# Reshaping a nanobody against D-alanine--poly(phosphoribitol) ligase subunit 2

A phenylalanine on a loop is the most distinctive residue of this site on D-alanine--poly(phosphoribitol) ligase subunit 2 from Halodesulfovibrio. Nearby helices mix leucines and methionines with acidic side chains.

Target sequence: MFLVEEYRCNTVYYKTFNNVDGIIVNLNERIKKLVEELTFKKVSIDEPLYTSNLIDSMGTVDLALMLEDEFNIKIGTEDIIEPNFDSIEKLSNYVTTRIS

Starting nanobody (VHH) sequence: QVQLQESGGGSVQAGGSLKLSCAASGRSISTYRLGWFRQAPGQDREFVATISEGGGTNYADSVKGRFTISRDNAKNTGYLQMNSLKPEDTAVYYCAARRLDASGGRKLETYWGQGTQVTVSS

Predicted complex (target, then binder):
Amino acid sequence: MFLVEEYRCNTVYYKTFNNVDGIIVNLNERIKKLVEELTFKKVSIDEPLYTSNLIDSMGTVDLALMLEDEFNIKIGTEDIIEPNFDSIEKLSNYVTTRIS
Amino acid sequence: QVQLQESGGGSVQAGGSLKLSCAASGRSISTYRLGWFRQAPGQDREFVATISEGGGTNYADSVKGRFTISRDNAKNTGYLQMNSLKPEDTAVYYCAARRLDASGGRKLETYWGQGTQVTVSS
């Protein structure tokens, strides 16, 4: 089994949680649900969240708390940045690095 | 608990305007995201607009440029200004308020109003 850091919907690899592609699809779906519940709006996985004004500073903090609870991880304020938080896809990538 | 009551619905000719209000009681809405949704008979409930706690707005493409969501936290009320109304805007309009409950389980609290009918005649 090979692990490739390109787990964003293109390359398929498997980990202890069945497979990498399945893990990323599951994360996208779970995070999409949280974002849509928080914001009231259907959101595509690559749609900007903060830079589109769909969420603001309070919303990003709320989303971080929801992610901590959903995935049992800790998110420091230094990680609440556009490269990690400005789309469901970016959030999925970030959460993947935080799951042990 | 938050109770939401919509008002301002009614019948209007195409091209007309209406302003919906969403009066809240029980708690201040200042920490809540507000949203407007609508549902026509036989259709799923459709997102219309949302306004964040800090005032950032987002709209469905079908209403962008015609509808404006706003909030007045001092009056504990949200609003939806609807201009250039079309027959396809005919629906029951629902207000919603949502926030993360930070006090315990970090669960989303969601409250819905009962809805107000908007009818747009051609």

All structures and binding outcomes here are computer predictions, not measurements. Residues are numbered sequentially along each chain, without an antibody numbering scheme.

At the start, the binder surrounds that phenylalanine, target F40, with R33, F37, F47, A96 and R98. Its CDR2 loop meets target D56 and M58, while CDR3 reaches the helix carrying target D62, L65 and M66. Each mutant makes one swap in the working design, meaning the best design so far.

1. G54S adds a small polar side chain in CDR2, where the glycine backbone hydrogen-bonds to target D56. With G54S, the binder is predicted to hold the target less tightly, and the swap is dropped. The mutant has no reliable modelled position on the target. A side chain may disturb the backbone shape that glycine allows.

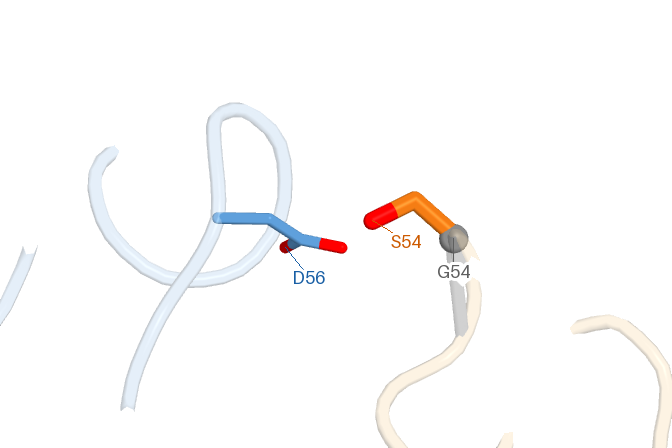
G54S near target D56, with the old residue in gray, the new side chain in orange and target residues in blue. Each close-up shows one of several predicted models, with close polar atoms joined by dashes; the text goes by what most predictions agree on, which may be fewer bonds.

2. T50N puts an amide in place of a CDR2 threonine that only grazes target T39, F40 and L54. The binder bearing T50N is expected to engage the target less tightly than the working design, so T50 stays. The new contacts are uncertain, but asparagine may be too polar for this largely greasy spot.

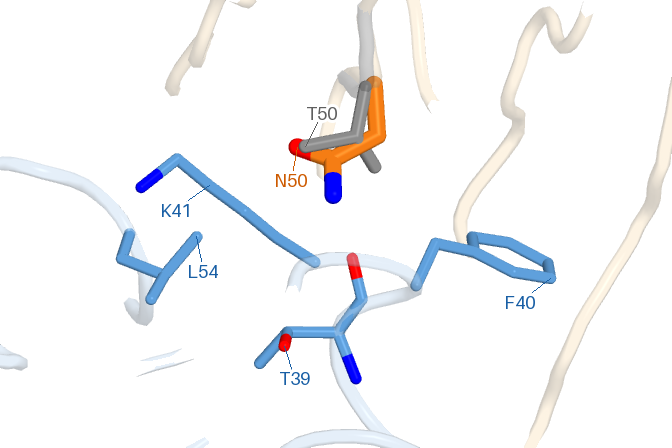
T50N overlaid on the earlier design's pose, with target T39, F40, K41 and L54.

3. G54K places a long, positive side chain on the CDR2 glycine whose backbone bonds to target D56. Predicted binding by this mutant trails that of the working design, and no clear docking emerges. Since both serine and lysine lose ground, the position probably favors glycine's compactness or flexibility, even with an acid nearby.

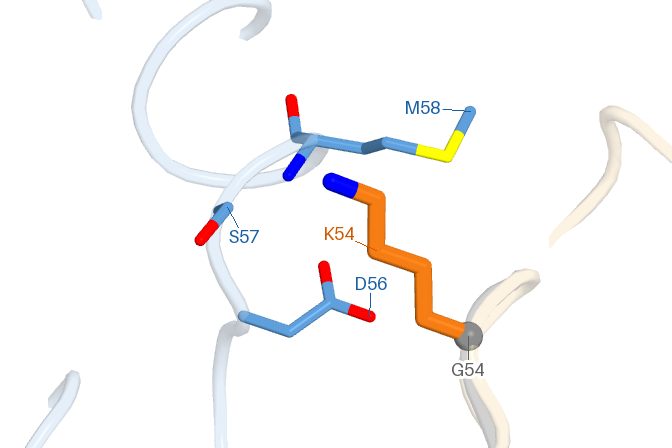
G54K overlaid on the earlier design's pose, with target D56, S57 and M58.

4. E53R reverses a charge in CDR2, where the glutamate rests against target M58, close to the like charges of target D56 and D62. With E53R, the modelled binder holds the target more tightly, and this mutant becomes the working design. R53 still lies against M58, adds a hydrogen bond to its backbone and forms a salt bridge with D62. Turning repulsion into attraction likely explains the gain, which comes even though binder F47 loses contact with target F40.

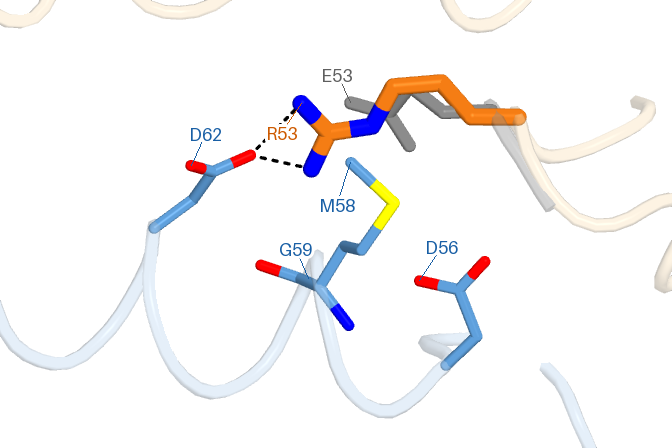
E53R with target D56, M58, G59 and D62.

5. R98H changes a CDR3 arginine that hydrogen-bonds to the backbone of target E37 and leans on both E37 and F40. The binder bearing R98H is predicted to engage the target far less tightly than the working design. Its placement is unresolved, but histidine is probably too short to reach that backbone while also covering F40.

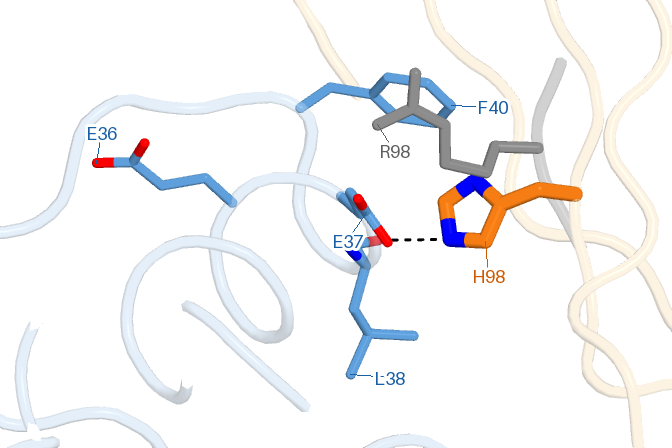
R98H with target E36, E37, L38 and F40.

6. R98L trades the same arginine, with its hold on target E37 and F40, for a purely hydrophobic residue. Computed binding falls far behind that of the working design, and R98 is kept. No dependable complex emerges. Leucine could in principle sit against an aromatic ring, but its side chain cannot supply the hydrogen bond.

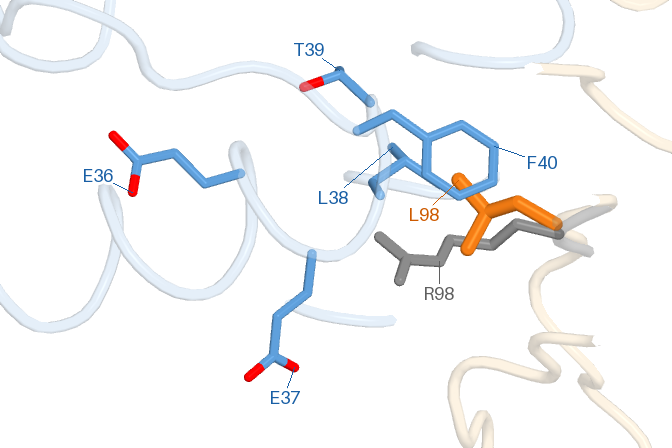
R98L overlaid on the earlier design's pose, with target E36, E37, L38, T39 and F40.

7. A96F enlarges a CDR3 alanine that touches target F40. With A96F, the binder is expected to bind far less tightly, and it finds no convincing fit. Alanine likely leaves room for the target's ring, and a second ring would compete for that space.

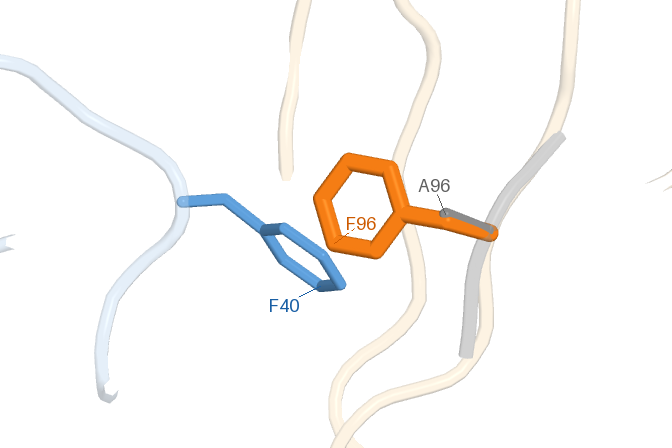
A96F overlaid on the earlier design's pose, with target F40.

8. R53F puts an aromatic ring in place of the CDR2 arginine that bonds to the backbone of target M58 and pairs with D62. The binder bearing R53F is predicted to engage the target far less tightly than the working design, so R53 stays. Its contacts cannot be read with confidence. The lost salt bridge may be only part of the cause: even glutamate supported a defined complex here, which suggests that a rigid ring also fits poorly.

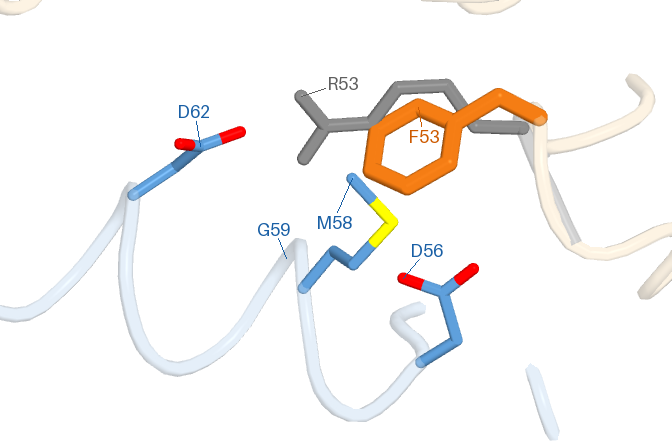
R53F overlaid on the earlier design's pose, with target D56, M58, G59 and D62.

9. L100R brings a positive charge to CDR3, where leucine lies against target D62, L65 and M66. Predicted binding by this mutant far surpasses that of the working design, and L100R is carried forward alongside E53R. R100 gives up M66 but keeps touching D62 and L65, and it adds a salt bridge to D62. Elsewhere, binder R106 moves from target L65 to M66 and pairs with E70, while binder F47 regains target F40. Arginine probably suits this mixed surface because its hydrocarbon stem can pack while its tip meets the acid, and the neighboring adjustments may help too.

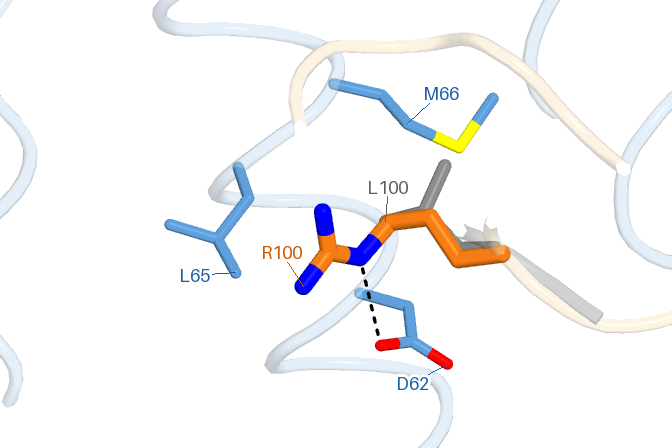
L100R with target D62, L65 and M66.

10. T110D introduces an acid at a CDR3 threonine that makes no lasting contact with the target. With T110D, the binder is computed to bind far less tightly, and the swap is discarded. The mutant's position is uncertain, and direct contacts do not explain the loss. A change in loop shape or repulsion from the acidic site is possible.

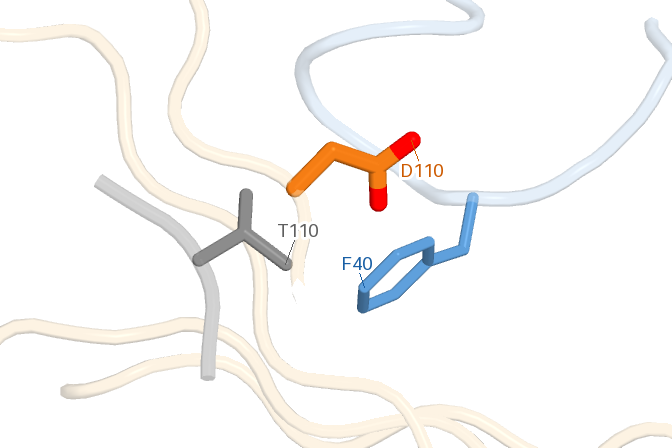
T110D with target F40.

11. R106P replaces a CDR3 arginine that rests on target L34 and M66 and forms a salt bridge with E70. The binder bearing R106P is expected to engage the target less tightly than the working design, so R106 remains. The mutant still docks, with P106 touching only target D69. The lost reach and charge likely account for the decline, though proline may also constrain the loop.

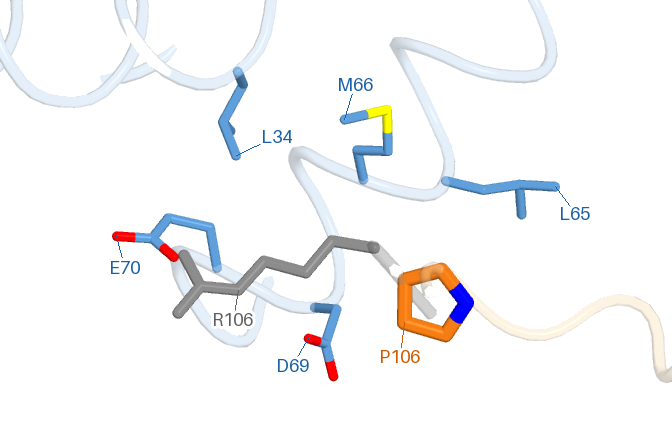
R106P with target L34, L65, M66, D69 and E70.

12. R98L comes up again, now with R100 present, and removes the arginine that still contacts target E37 and F40. Modelled binding lags far behind that of the working design, with no trustworthy arrangement of the two proteins. The added salt bridge at target D62 apparently cannot make up for what R98 provides.

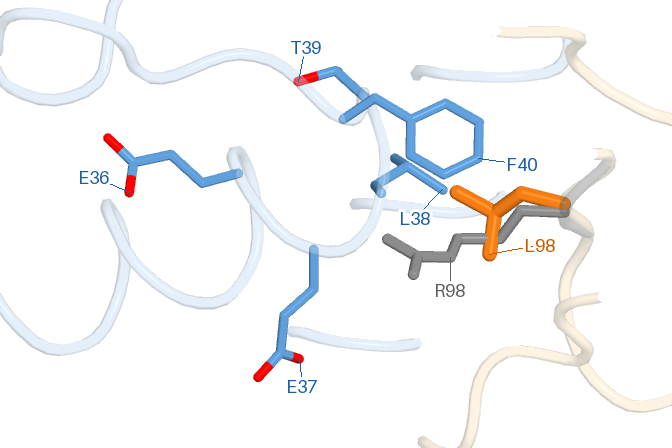
R98L overlaid on the earlier design's pose, beside target E36, E37, L38, T39 and F40.

13. R33I alters a CDR1 arginine that lies along target T39 and F40 and hydrogen-bonds to the backbone of target L54. With R33I, the binder is predicted to hold the target far less tightly, and its docking is ill defined. Short, branched isoleucine has no side-chain hydrogen-bond donor, so it probably cannot link these two stretches of the target.

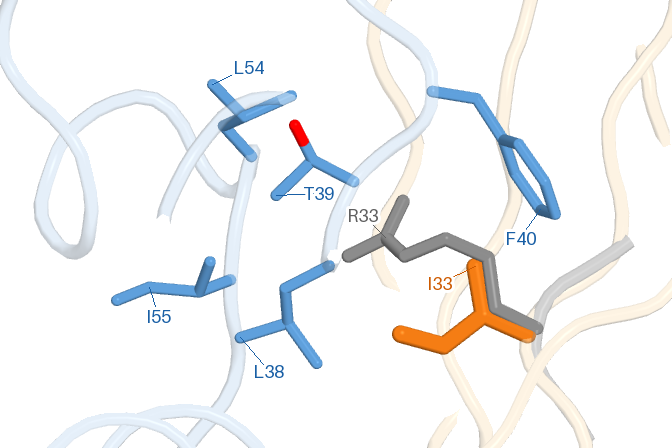
R33I with target L38, T39, F40, L54 and I55.

14. R100S shortens the CDR3 arginine that pairs with target D62 and touches L65. The binder bearing R100S is computed to engage the target far less tightly than the working design. No firm contacts can be assigned. Serine offers neither arginine's charge nor the packing surface of the original leucine, which likely explains the drop.

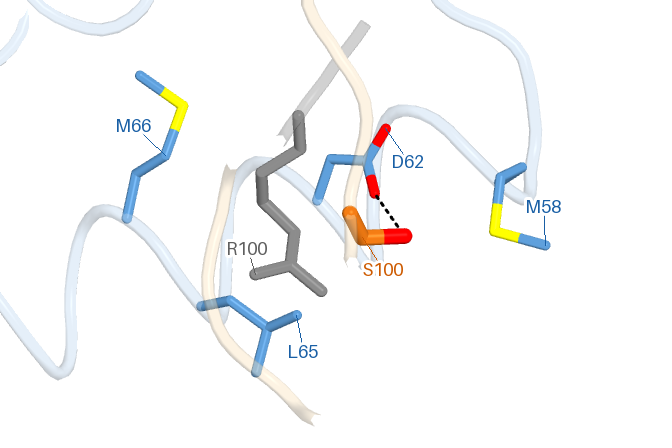
R100S with target M58, D62, L65 and M66.

15. G35L adds a hydrophobic side chain at a CDR1 glycine that just brushes target F40. Predicted binding falls far short of the working design's, and the mutant cannot be placed reliably. As with binder A96, smallness may be what matters, because leucine could fill space that F40 needs.

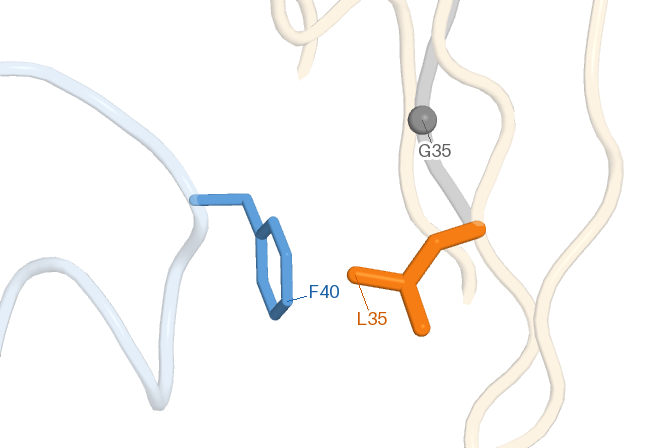
G35L with target F40.

16. R100H sets histidine where the CDR3 arginine meets target D62 and L65. With R100H, the binder is expected to bind far less tightly, so R100 is retained. The bound geometry is unclear. Histidine is mostly uncharged at neutral pH and more polar than leucine, so it may reproduce neither the salt bridge nor the greasy contact.

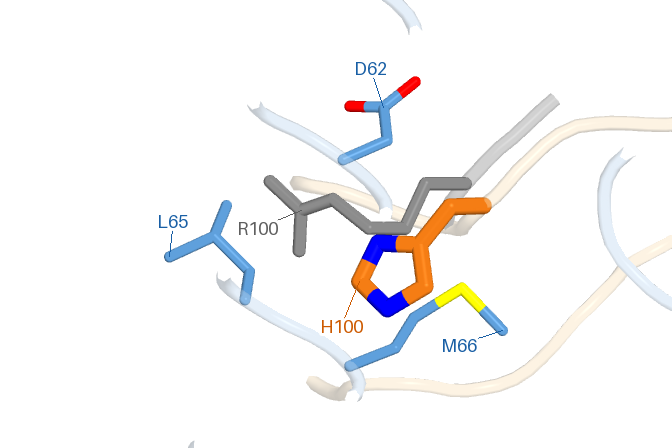
R100H with target D62, L65 and M66.

17. R98Y substitutes tyrosine for the CDR3 arginine that bonds to the backbone of target E37 and flanks F40. The binder bearing R98Y is predicted to engage the target far less tightly than the working design, and no settled complex results. Tyrosine can donate a hydrogen bond, but only from the end of a rigid ring. Together with histidine and leucine, it suggests that this position depends on arginine's combination of reach, flexibility and charge.

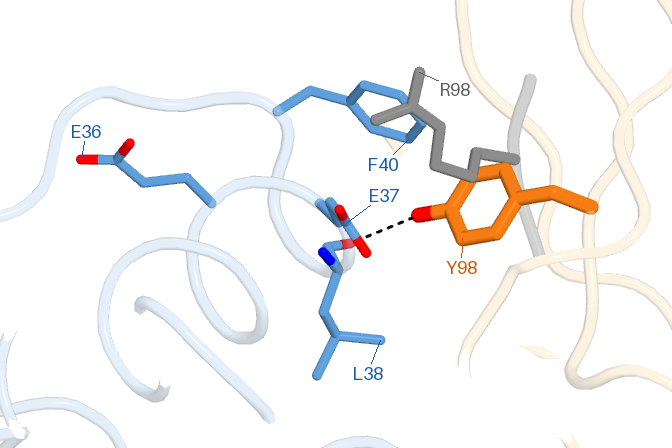
R98Y with target E36, E37, L38 and F40.

The best design overall carries E53R and L100R. It is predicted to bind far more tightly than the starting nanobody, although confidence in its modelled interface is only moderate.

Final sequence: QVQLQESGGGSVQAGGSLKLSCAASGRSISTYRLGWFRQAPGQDREFVATISRGGGTNYADSVKGRFTISRDNAKNTGYLQMNSLKPEDTAVYYCAARRRDASGGRKLETYWGQGTQVTVSS

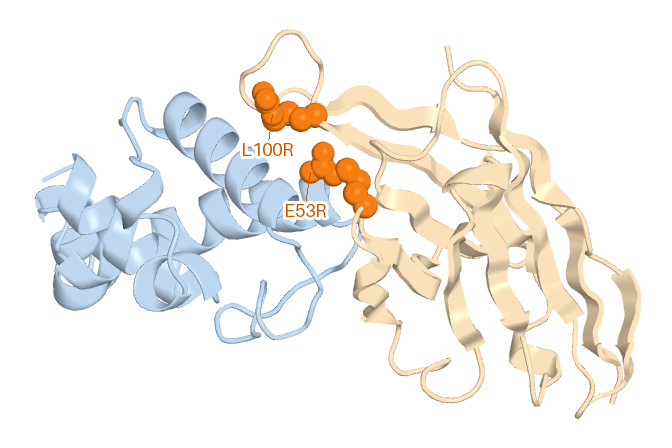
The whole final complex, with the target in pale blue, the binder in pale orange and the side chains changed by E53R and L100R as orange spheres.

The predictions favor a binder that encloses target F40 without crowding it. Binder F37 and F47 supply aromatic walls, while G35 and A96 are best left small. R33 and R98 flank the ring and hydrogen-bond to the target backbone at L54 and E37, respectively, and every replacement tried for either brings a large predicted loss.

Along the acidic helix, the predictions favor long, positive side chains that can also pack: binder R53 and R100 at target D62, and binder R106 at target E70. Binder L108 adds contact with target L38 and M66, and binder S52 bonds to target D56, though neither is tested by a swap. Glycine remains the preferred residue at binder position 54, as does threonine at 50 and 110. The changes to avoid are extra bulk beside target F40, an acid at binder position 53 or 110, and shorter or ring-shaped replacements for the interface arginines.